# Design review: a minibinder against the kinase RsbW

The target is the bacterial serine-protein kinase RsbW.

Target sequence: MKISFQVDSDLKSLDTVLNYFEQLEPAGIPKKDWLQCQLALAEGFTNAVRHAHRHLPPEIPIEIEIEITRSQMEIRIWDRGSVFDLEDFIEKNAHRDHIFSGHGQGLPILQKIADQLSYTHTEDQRNCLLIIKQFSRHESDRAPRFS

Starting binder design, 84 residues: DNDDLYAWFNRMFKVFAKMFEHNADHDDNDDHHHHHHDVRRYADRVEQFLQQFEANHPDPSEDEFDRVDAVMRKLLLVVLFLNR

Co-folded model of the target and the binder:
Amino acid sequence: MKISFQVDSDLKSLDTVLNYFEQLEPAGIPKKDWLQCQLALAEGFTNAVRHAHRHLPPEIPIEIEIEITRSQMEIRIWDRGSVFDLEDFIEKNAHRDHIFSGHGQGLPILQKIADQLSYTHTEDQRNCLLIIKQFSRHESDRAPRFS
Amino acid sequence: DNDDLYAWFNRMFKVFAKMFEHNADHDDNDDHHHHHHDVRRYADRVEQFLQQFEANHPDPSEDEFDRVDAVMRKLLLVVLFLNR
């Protein structure tokens, strides 16, 4: 299953983004993994609005793709911000013992959730945040074998 | 602006609350029962904090927003740690 959409770069658009996510059917996905993916989407979107598009008009959209397979979810969040390094955000946050300072806090949450996390500049002058979360499943591929 | 900020907080809080509710549904008798009570206490604190913030800051400044955001994220990291 795959959906793609775009929203204005505006914090109020979070509700729209999460309504799209909630319309995806979570059948067969462990509730913990589903909730963590929802949080990752919310944090990734918030980061795109607050940091990547900080100096851009809100009508320059945030573009989102969500793909669900049997074993994982892939979330791609495209922004048109300046070349901004995810590593720079991580490095700024890695040296803090306490989280009282504000901006950039969503990156540690993403690192905690994601099995794979990358932020790359693409040739079409966009940046793509890729979040991959593997589902925690017990032996689901044997479930149909009953007599 | 303020309506966008409140809409964002309320939506983020619903995401957070669902994670607390999921952990609170564990009704087991093992050593992890104490951790579930701690998560519920954090959820109650977040709810009280948001109610006080809305009552005291109808038009929050960027600094007030950043402080609330930091508190929310700290609590979310605690929930993620306990949900491993």

Structures and verdicts alike are computed: binding is judged from modelled complexes and how confident their interfaces look, never from measurement.

## 1. R73→G

The starting design is the first template. Binder R73, on helix 3, forms a salt bridge with target E43 and lies against Q105 and I109. The substitution removes the whole side chain.

R73→G is predicted to be neutral for binding, relative to the template, which stays as it is. G73 only grazes I109, and binder D69 now sits near E43, like charge to like. Elsewhere, binder E62 gains a salt bridge with target R54, which may offset the lost one.

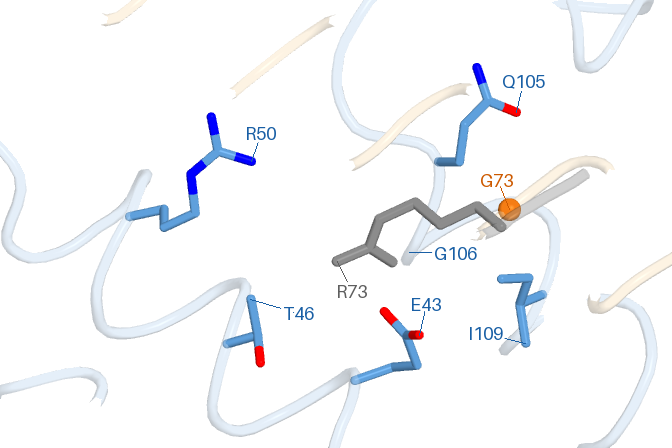
Close-up of R73→G, with the old side chain gray, the new one orange, and target residues E43, T46, R50, Q105, G106 and I109 blue. Throughout, dashed lines are the polar contacts of just the one model drawn; only those that persist from model to model count as bonds in the text.

## 2. A70→E

Binder A70, also on helix 3, makes only slight contact with target G102. The substitution puts a longer, negatively charged side chain there.

The A70→E variant is scored, and the predicted verdict is inconsequential; the template is kept. E70 still does no more than brush G102. The added charge finds no partner in the model, which probably explains why so little changes.

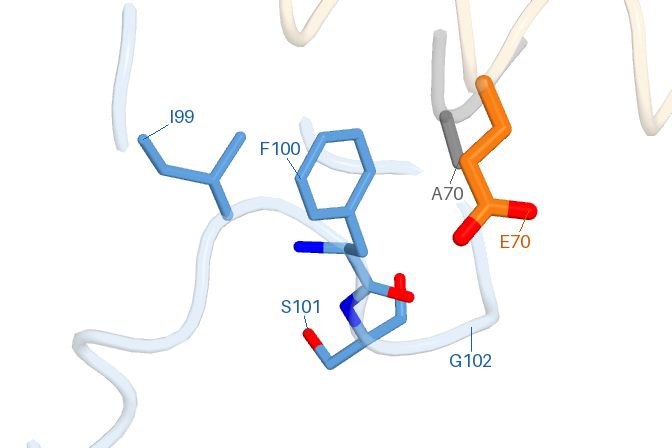
Close-up of A70→E, with target residues I99, F100, S101 and G102.

## 3. D4→N

Binder D4, on helix 1, lies against target K12 but also sits close to D10, another negative charge. The substitution keeps the size and removes the charge.

The predicted effect on the binder's hold on the target is neither tighter nor looser, and the template stands. N4 hydrogen-bonds to D10 and still rests on K12, while binder L76 loses I109. Losing the repulsion from D10 may be balanced by losing the attraction to K12.

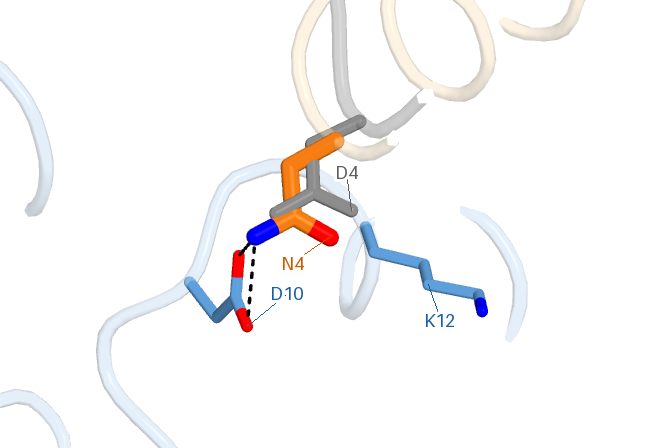
Close-up of D4→N, with target residues D10 and K12.

## 4. H22→Y

Binder H22, on helix 1, rests on target K31, K32 and L35. The substitution replaces the imidazole with a larger aromatic ring.

All told, the H22→Y variant is predicted to bind the target more strongly, a plain gain, and it becomes the template. Y22 covers the same three residues, so the contacts alone don't explain the result. The bigger ring probably offers more surface to L35 and the lysine chains.

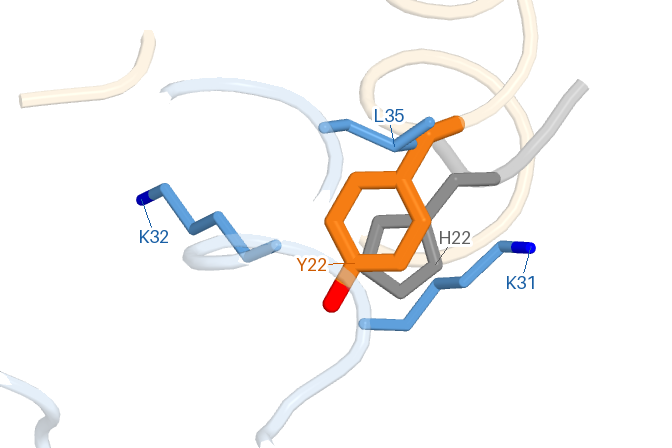
Close-up of H22→Y, with target residues K31, K32 and L35.

## 5. L76→M

Binder L76, on helix 3, sits against target L39 and I109. The substitution exchanges a branched hydrophobic side chain for a flexible, unbranched one.

The L76→M variant is predicted to show binding on par with the template, which is retained. M76 keeps both contacts. The two side chains are similar in size and both nonpolar, so this patch likely accepts either.

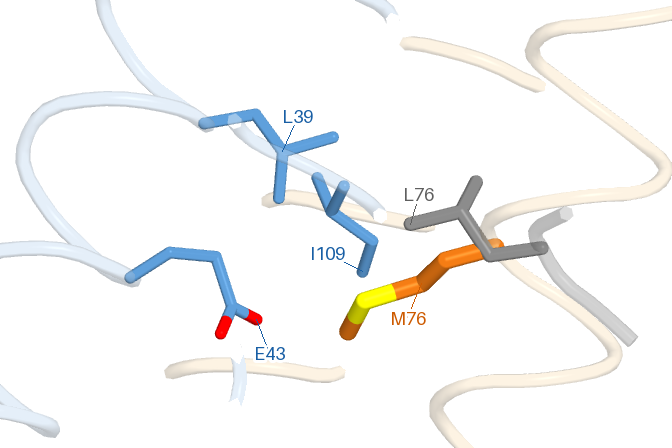
Close-up of L76→M, with target residues L39, E43 and I109.

## 6. V15→A

Binder V15, on helix 1, lies against target Q38 and L39. The substitution trims it to a single methyl group.

With V15→A, the overall complex is predicted to be far more loosely bound, and the template is kept. The model no longer places the binder with confidence, so A15's contacts can't be read. Less hydrophobic surface facing L39 is a likely contributor.

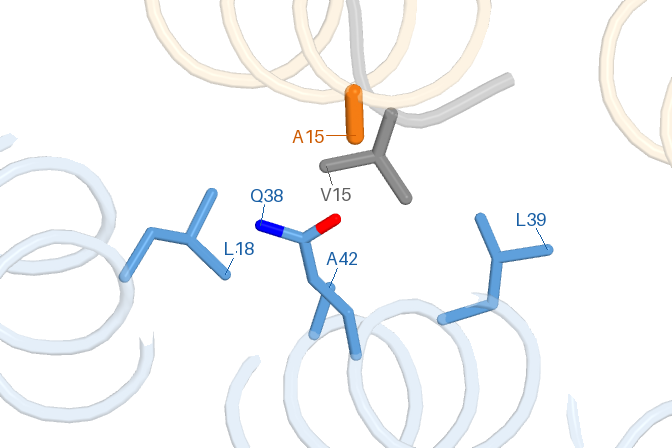
Close-up of V15→A, with target residues L18, Q38, L39 and A42.

## 7. F16→N

Binder F16, next along helix 1, rests on target L39. The substitution replaces an aromatic ring with a small polar side chain.

F16→N is predicted to be detrimental to binding, relative to the template, which remains in place. N16 just reaches L39. Binder F65 gains contact with R50 and N83 with K32, but these don't make up the difference. A polar group is probably a poor match for L39.

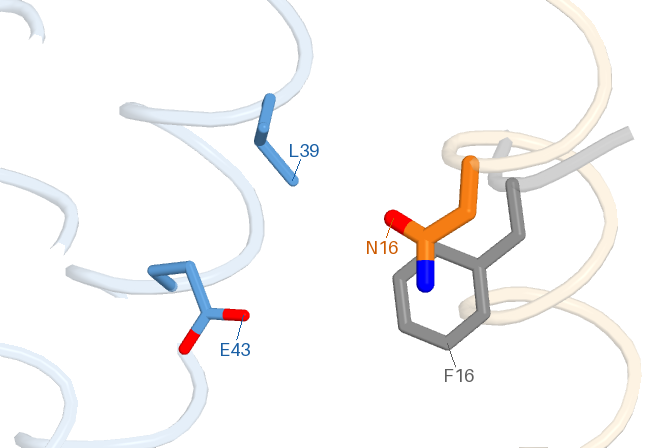
Close-up of F16→N, with target residues L39 and E43.

## 8. M19→V

Binder M19, on helix 1, lies against target L35 and Q36 in the current template. The substitution shortens the side chain but keeps it hydrophobic.

The M19→V variant is scored, and the predicted verdict is inconsequential; the template doesn't change. V19 touches L35 and L39 only lightly. The contacts weaken without a visible cost, perhaps because the side chain stays nonpolar.

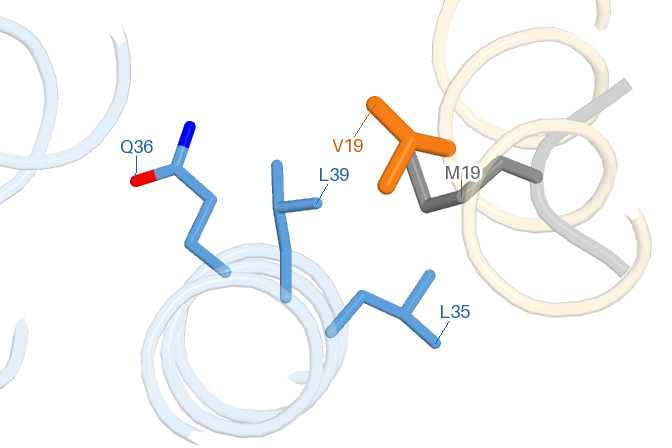
Close-up of M19→V, with target residues L35, Q36 and L39.

## 9. W8→M

Binder W8, on helix 1, lies against target L11, L14 and T46, and hydrogen-bonds to T46. The substitution keeps a long hydrophobic side chain but gives up the indole.

The predicted effect on the binder's hold on the target is much looser, so the template stays. The model finds no reliable placement for this binder, leaving M8 without readable contacts. Losing both the broad ring and its hydrogen bond likely matters.

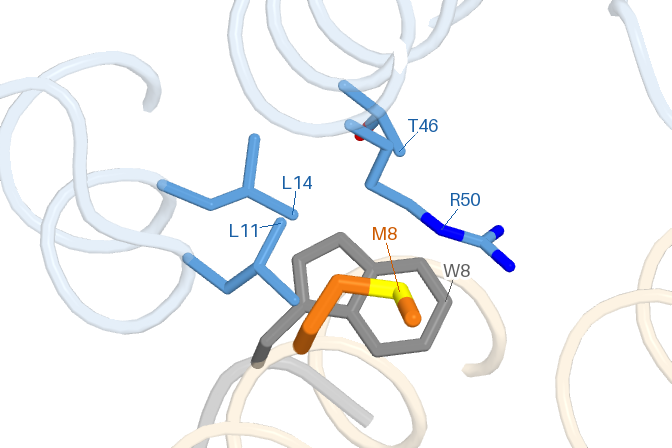
Close-up of W8→M, with target residues L11, L14, T46 and R50.

## 10. F81→L

Binder F81, on helix 3, has only marginal contact with target K112. The substitution swaps the ring for a smaller aliphatic side chain.

All told, the F81→L variant is predicted to bind the target no differently, and the template is unchanged. L81 still just brushes K112, while binder A7 comes to rest on K12. With so little contact before or after, the ring probably contributes little here.

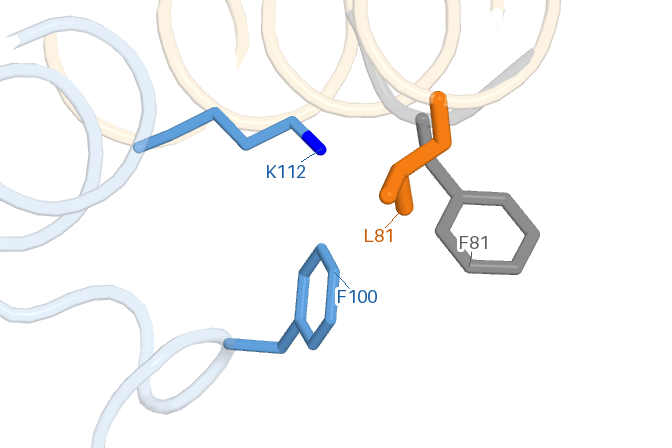
Close-up of F81→L, with target residues F100 and K112.

## 11. W8→L

The same tryptophan, W8, still touches target L11, L14 and T46 in the template and hydrogen-bonds to T46. This time the replacement is leucine, branched and more compact.

The W8→L variant is predicted to show far weaker binding than the template, which is kept. Again the model can't settle on a pose. Leucine, like methionine, is hydrophobic but has neither an aromatic ring nor a side-chain hydrogen bond, so greasiness alone is probably not enough.

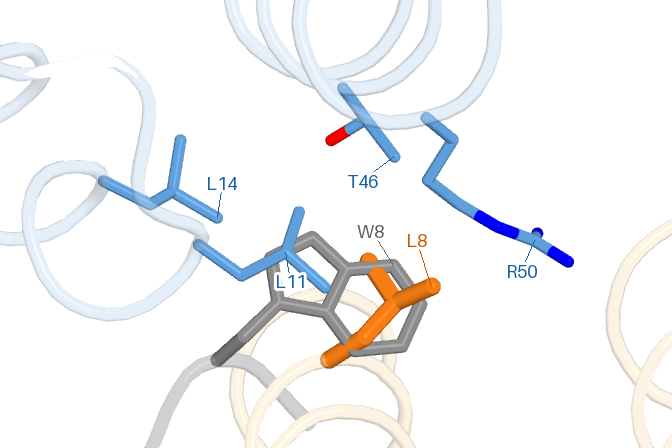
Close-up of W8→L, with target residues L11, L14, T46 and R50.

## 12. F16→W

Binder F16 rests on target L39. The substitution keeps the aromatic character and adds bulk.

With F16→W, the overall complex is predicted to be just as tightly bound, and the template carries on. W16 lightly touches L39 and E43. Set beside the asparagine variant, this suggests that a large aromatic side chain suits the position, even when its direct contact is slight.

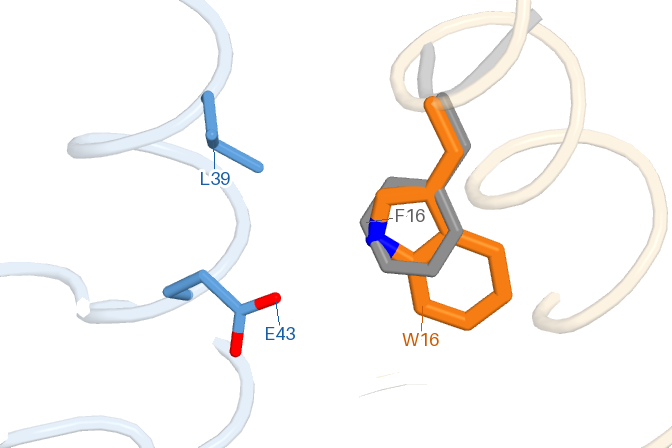
Close-up of F16→W, with target residues L39 and E43.

## 13. N83→M

Binder N83, near the end of helix 3, hydrogen-bonds to target K32 through its backbone; its side chain makes no steady contact. The substitution makes that side chain long and hydrophobic.

N83→M is predicted to be strongly beneficial for binding, relative to the template, and is carried forward. M83 keeps the backbone bond and now covers L35 and Q36. Nearby, M19 moves from those two residues to L39, F16 loses L39, and F65 gains L11 and R50. The added nonpolar surface against L35 is the likeliest reason.

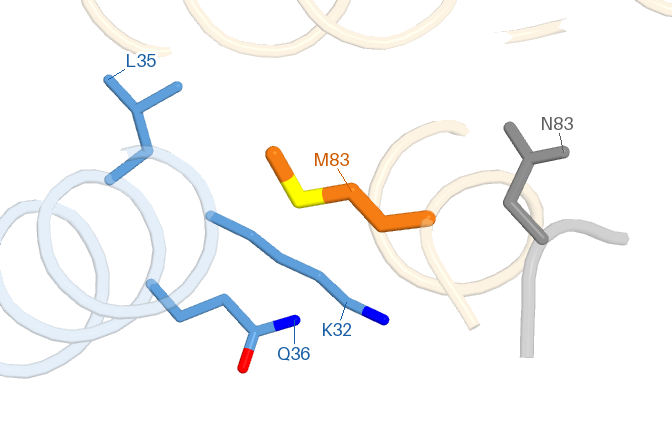
Close-up of N83→M, with target residues K32, L35 and Q36.

## 14. L80→S

Binder L80, on helix 3, lies against target Q36, K112 and I113. The substitution leaves a small polar side chain.

The L80→S variant is scored, and the predicted verdict is strongly detrimental; the template stays. S80 only skims L39 and K112, and binder L76 loses I109. E62 gains a salt bridge with R54 and L77 gains P108, without rescuing the result. Lost hydrophobic bulk is the probable cause.

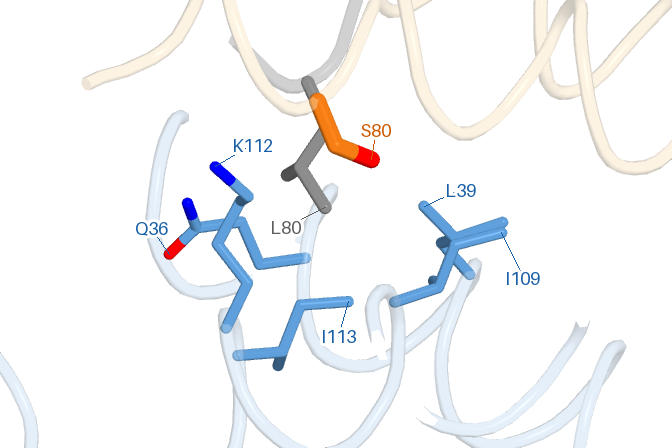
Close-up of L80→S, with target residues Q36, L39, I109, K112 and I113.

## 15. V68→F

Binder V68, on helix 3, has no steady contact with the target. The substitution introduces a much larger ring.

The predicted effect on the binder's hold on the target is much looser, and the template is retained. F68 doesn't touch the target either. Elsewhere, F65 loses L11, L80 trades K112 for L39, L77 gains P108, and R73 nears the like-charged R50. The bulk may disturb the binder's own packing, though the contacts can't confirm it.

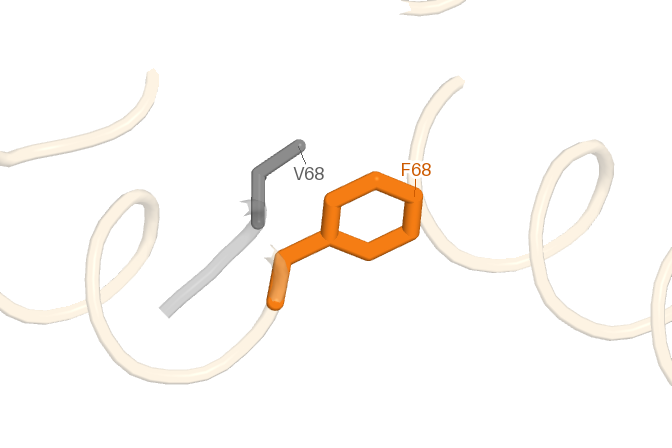
Close-up of V68→F; no target residue is close enough to be drawn.

## 16. Y42→V

Binder Y42, on helix 2, has no steady target contact. The substitution removes its ring and hydroxyl.

All told, the Y42→V variant is predicted to bind the target far more weakly, so the template holds. V42 makes no target contact; F65 loses L11, and L80 again exchanges K112 for L39. These shifts don't explain so large a drop, but weakened support within the binder is possible.

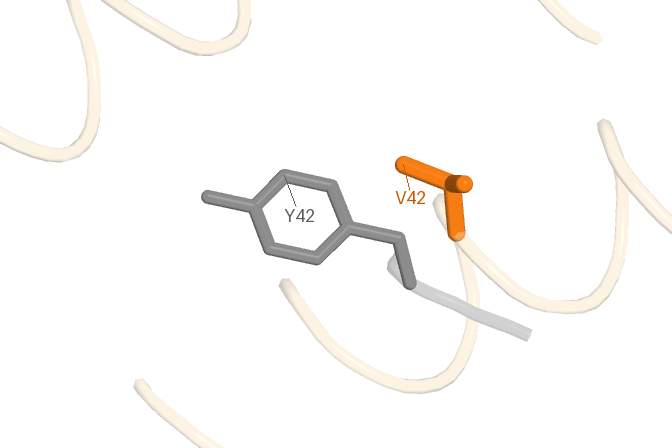
Close-up of Y42→V, with the old binder laid onto the new pose; no target residue is close enough to be drawn.

## 17. L80→F

Binder L80 still rests on target Q36, K112 and I113. The substitution keeps it hydrophobic but makes it larger and aromatic.

The L80→F variant is predicted to show far weaker binding than the template, which is kept. F80 reaches the same three residues, yet M83 loses L35, L77 loses K112 and F65 loses L11. R73 also nears R50, and F81 gains K112. The ring is probably too bulky for its neighbors to keep their places.

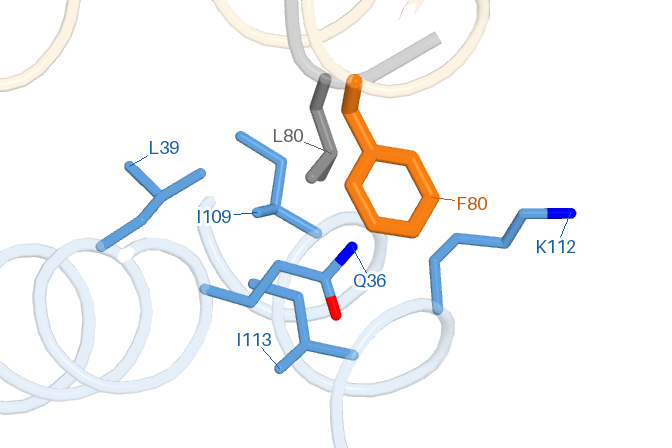
Close-up of L80→F, with target residues Q36, L39, I109, K112 and I113.

## 18. Y6→I

Binder Y6, on helix 1, has no steady target contact. The substitution replaces an aromatic ring with a branched aliphatic chain.

With Y6→I, the overall complex is predicted to be more loosely bound, and the template stays. I6 doesn't touch the target. R73's side chain gains a hydrogen bond to the backbone of G104, while L80 swaps K112 for L39. The contacts leave the cause open.

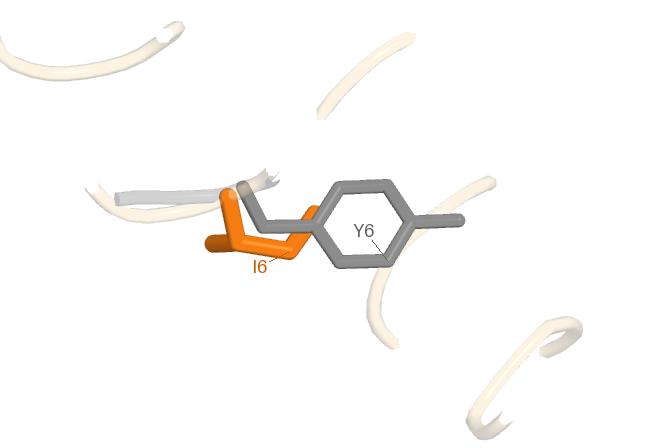
Close-up of Y6→I; no target residue is close enough to be drawn.

## 19. M12→W

Binder M12, on helix 1, lies against target L14 and A42. The substitution puts a much larger aromatic side chain there.

M12→W is predicted to be highly detrimental to binding, relative to the template, which is kept. W12 holds L14 and A42 and adds E43, and L77 gains P108, but M83 loses L35. Extra contact doesn't help here; the indole is probably too large for the space.

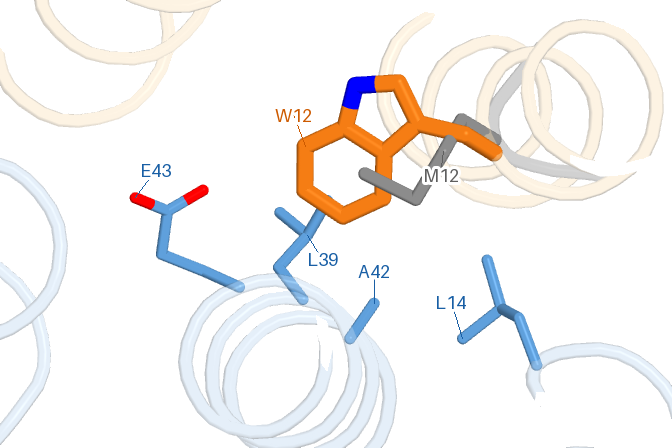
Close-up of M12→W, with target residues L14, L39, A42 and E43.

## The resulting design

The best design carries H22→Y and N83→M, and is predicted to bind far more strongly than the start.

Final binder sequence: DNDDLYAWFNRMFKVFAKMFEYNADHDDNDDHHHHHHDVRRYADRVEQFLQQFEANHPDPSEDEFDRVDAVMRKLLLVVLFLMR

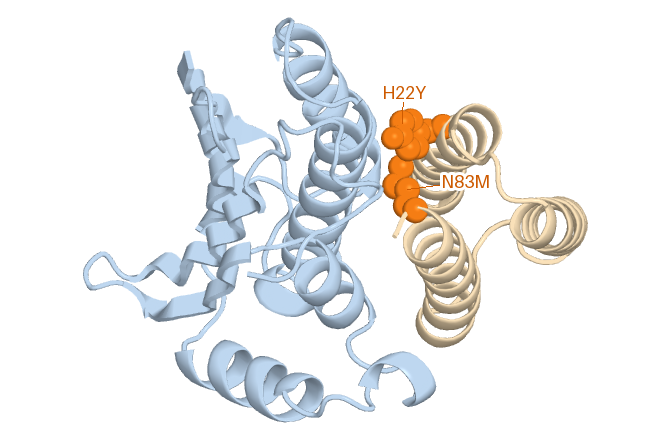
The whole final complex, with the target pale blue, the binder pale orange, and the side chains that differ from the start shown as orange spheres.

## What RsbW wants from a binder

The predictions favor two binder helices that lay a fitted hydrophobic surface on the target. On helix 1, position 8 calls for tryptophan against L11, L14 and T46; neither methionine nor leucine replaces it. Position 15 needs more bulk than alanine, and 16 favors a large aromatic over asparagine. Position 12 suits methionine, not tryptophan. Tyrosine is preferred to histidine at 22, over K31, K32 and L35.

On helix 3, position 80 wants leucine: serine is too small and polar, phenylalanine probably too large. Methionine at 83 is the strongest predicted gain, adding cover over L35 and Q36 beside a backbone hydrogen bond that asparagine already made.

Charge is harder to judge. Binder R11 and K18 pair with target D15 and E22, and D66 and D69 with R50, but none of these was varied. R73's bridge to E43 appears dispensable, as does the charge on D4. Positions 19, 70, 76 and 81 tolerate the single changes tried.

The predictions advise against polar or undersized side chains at positions 15, 16 and 80, and against assuming that more contact means better binding. They also favor leaving Y6, Y42 and V68 alone: none touches the target, yet the one change tried at each is costly, perhaps through the binder's own fold.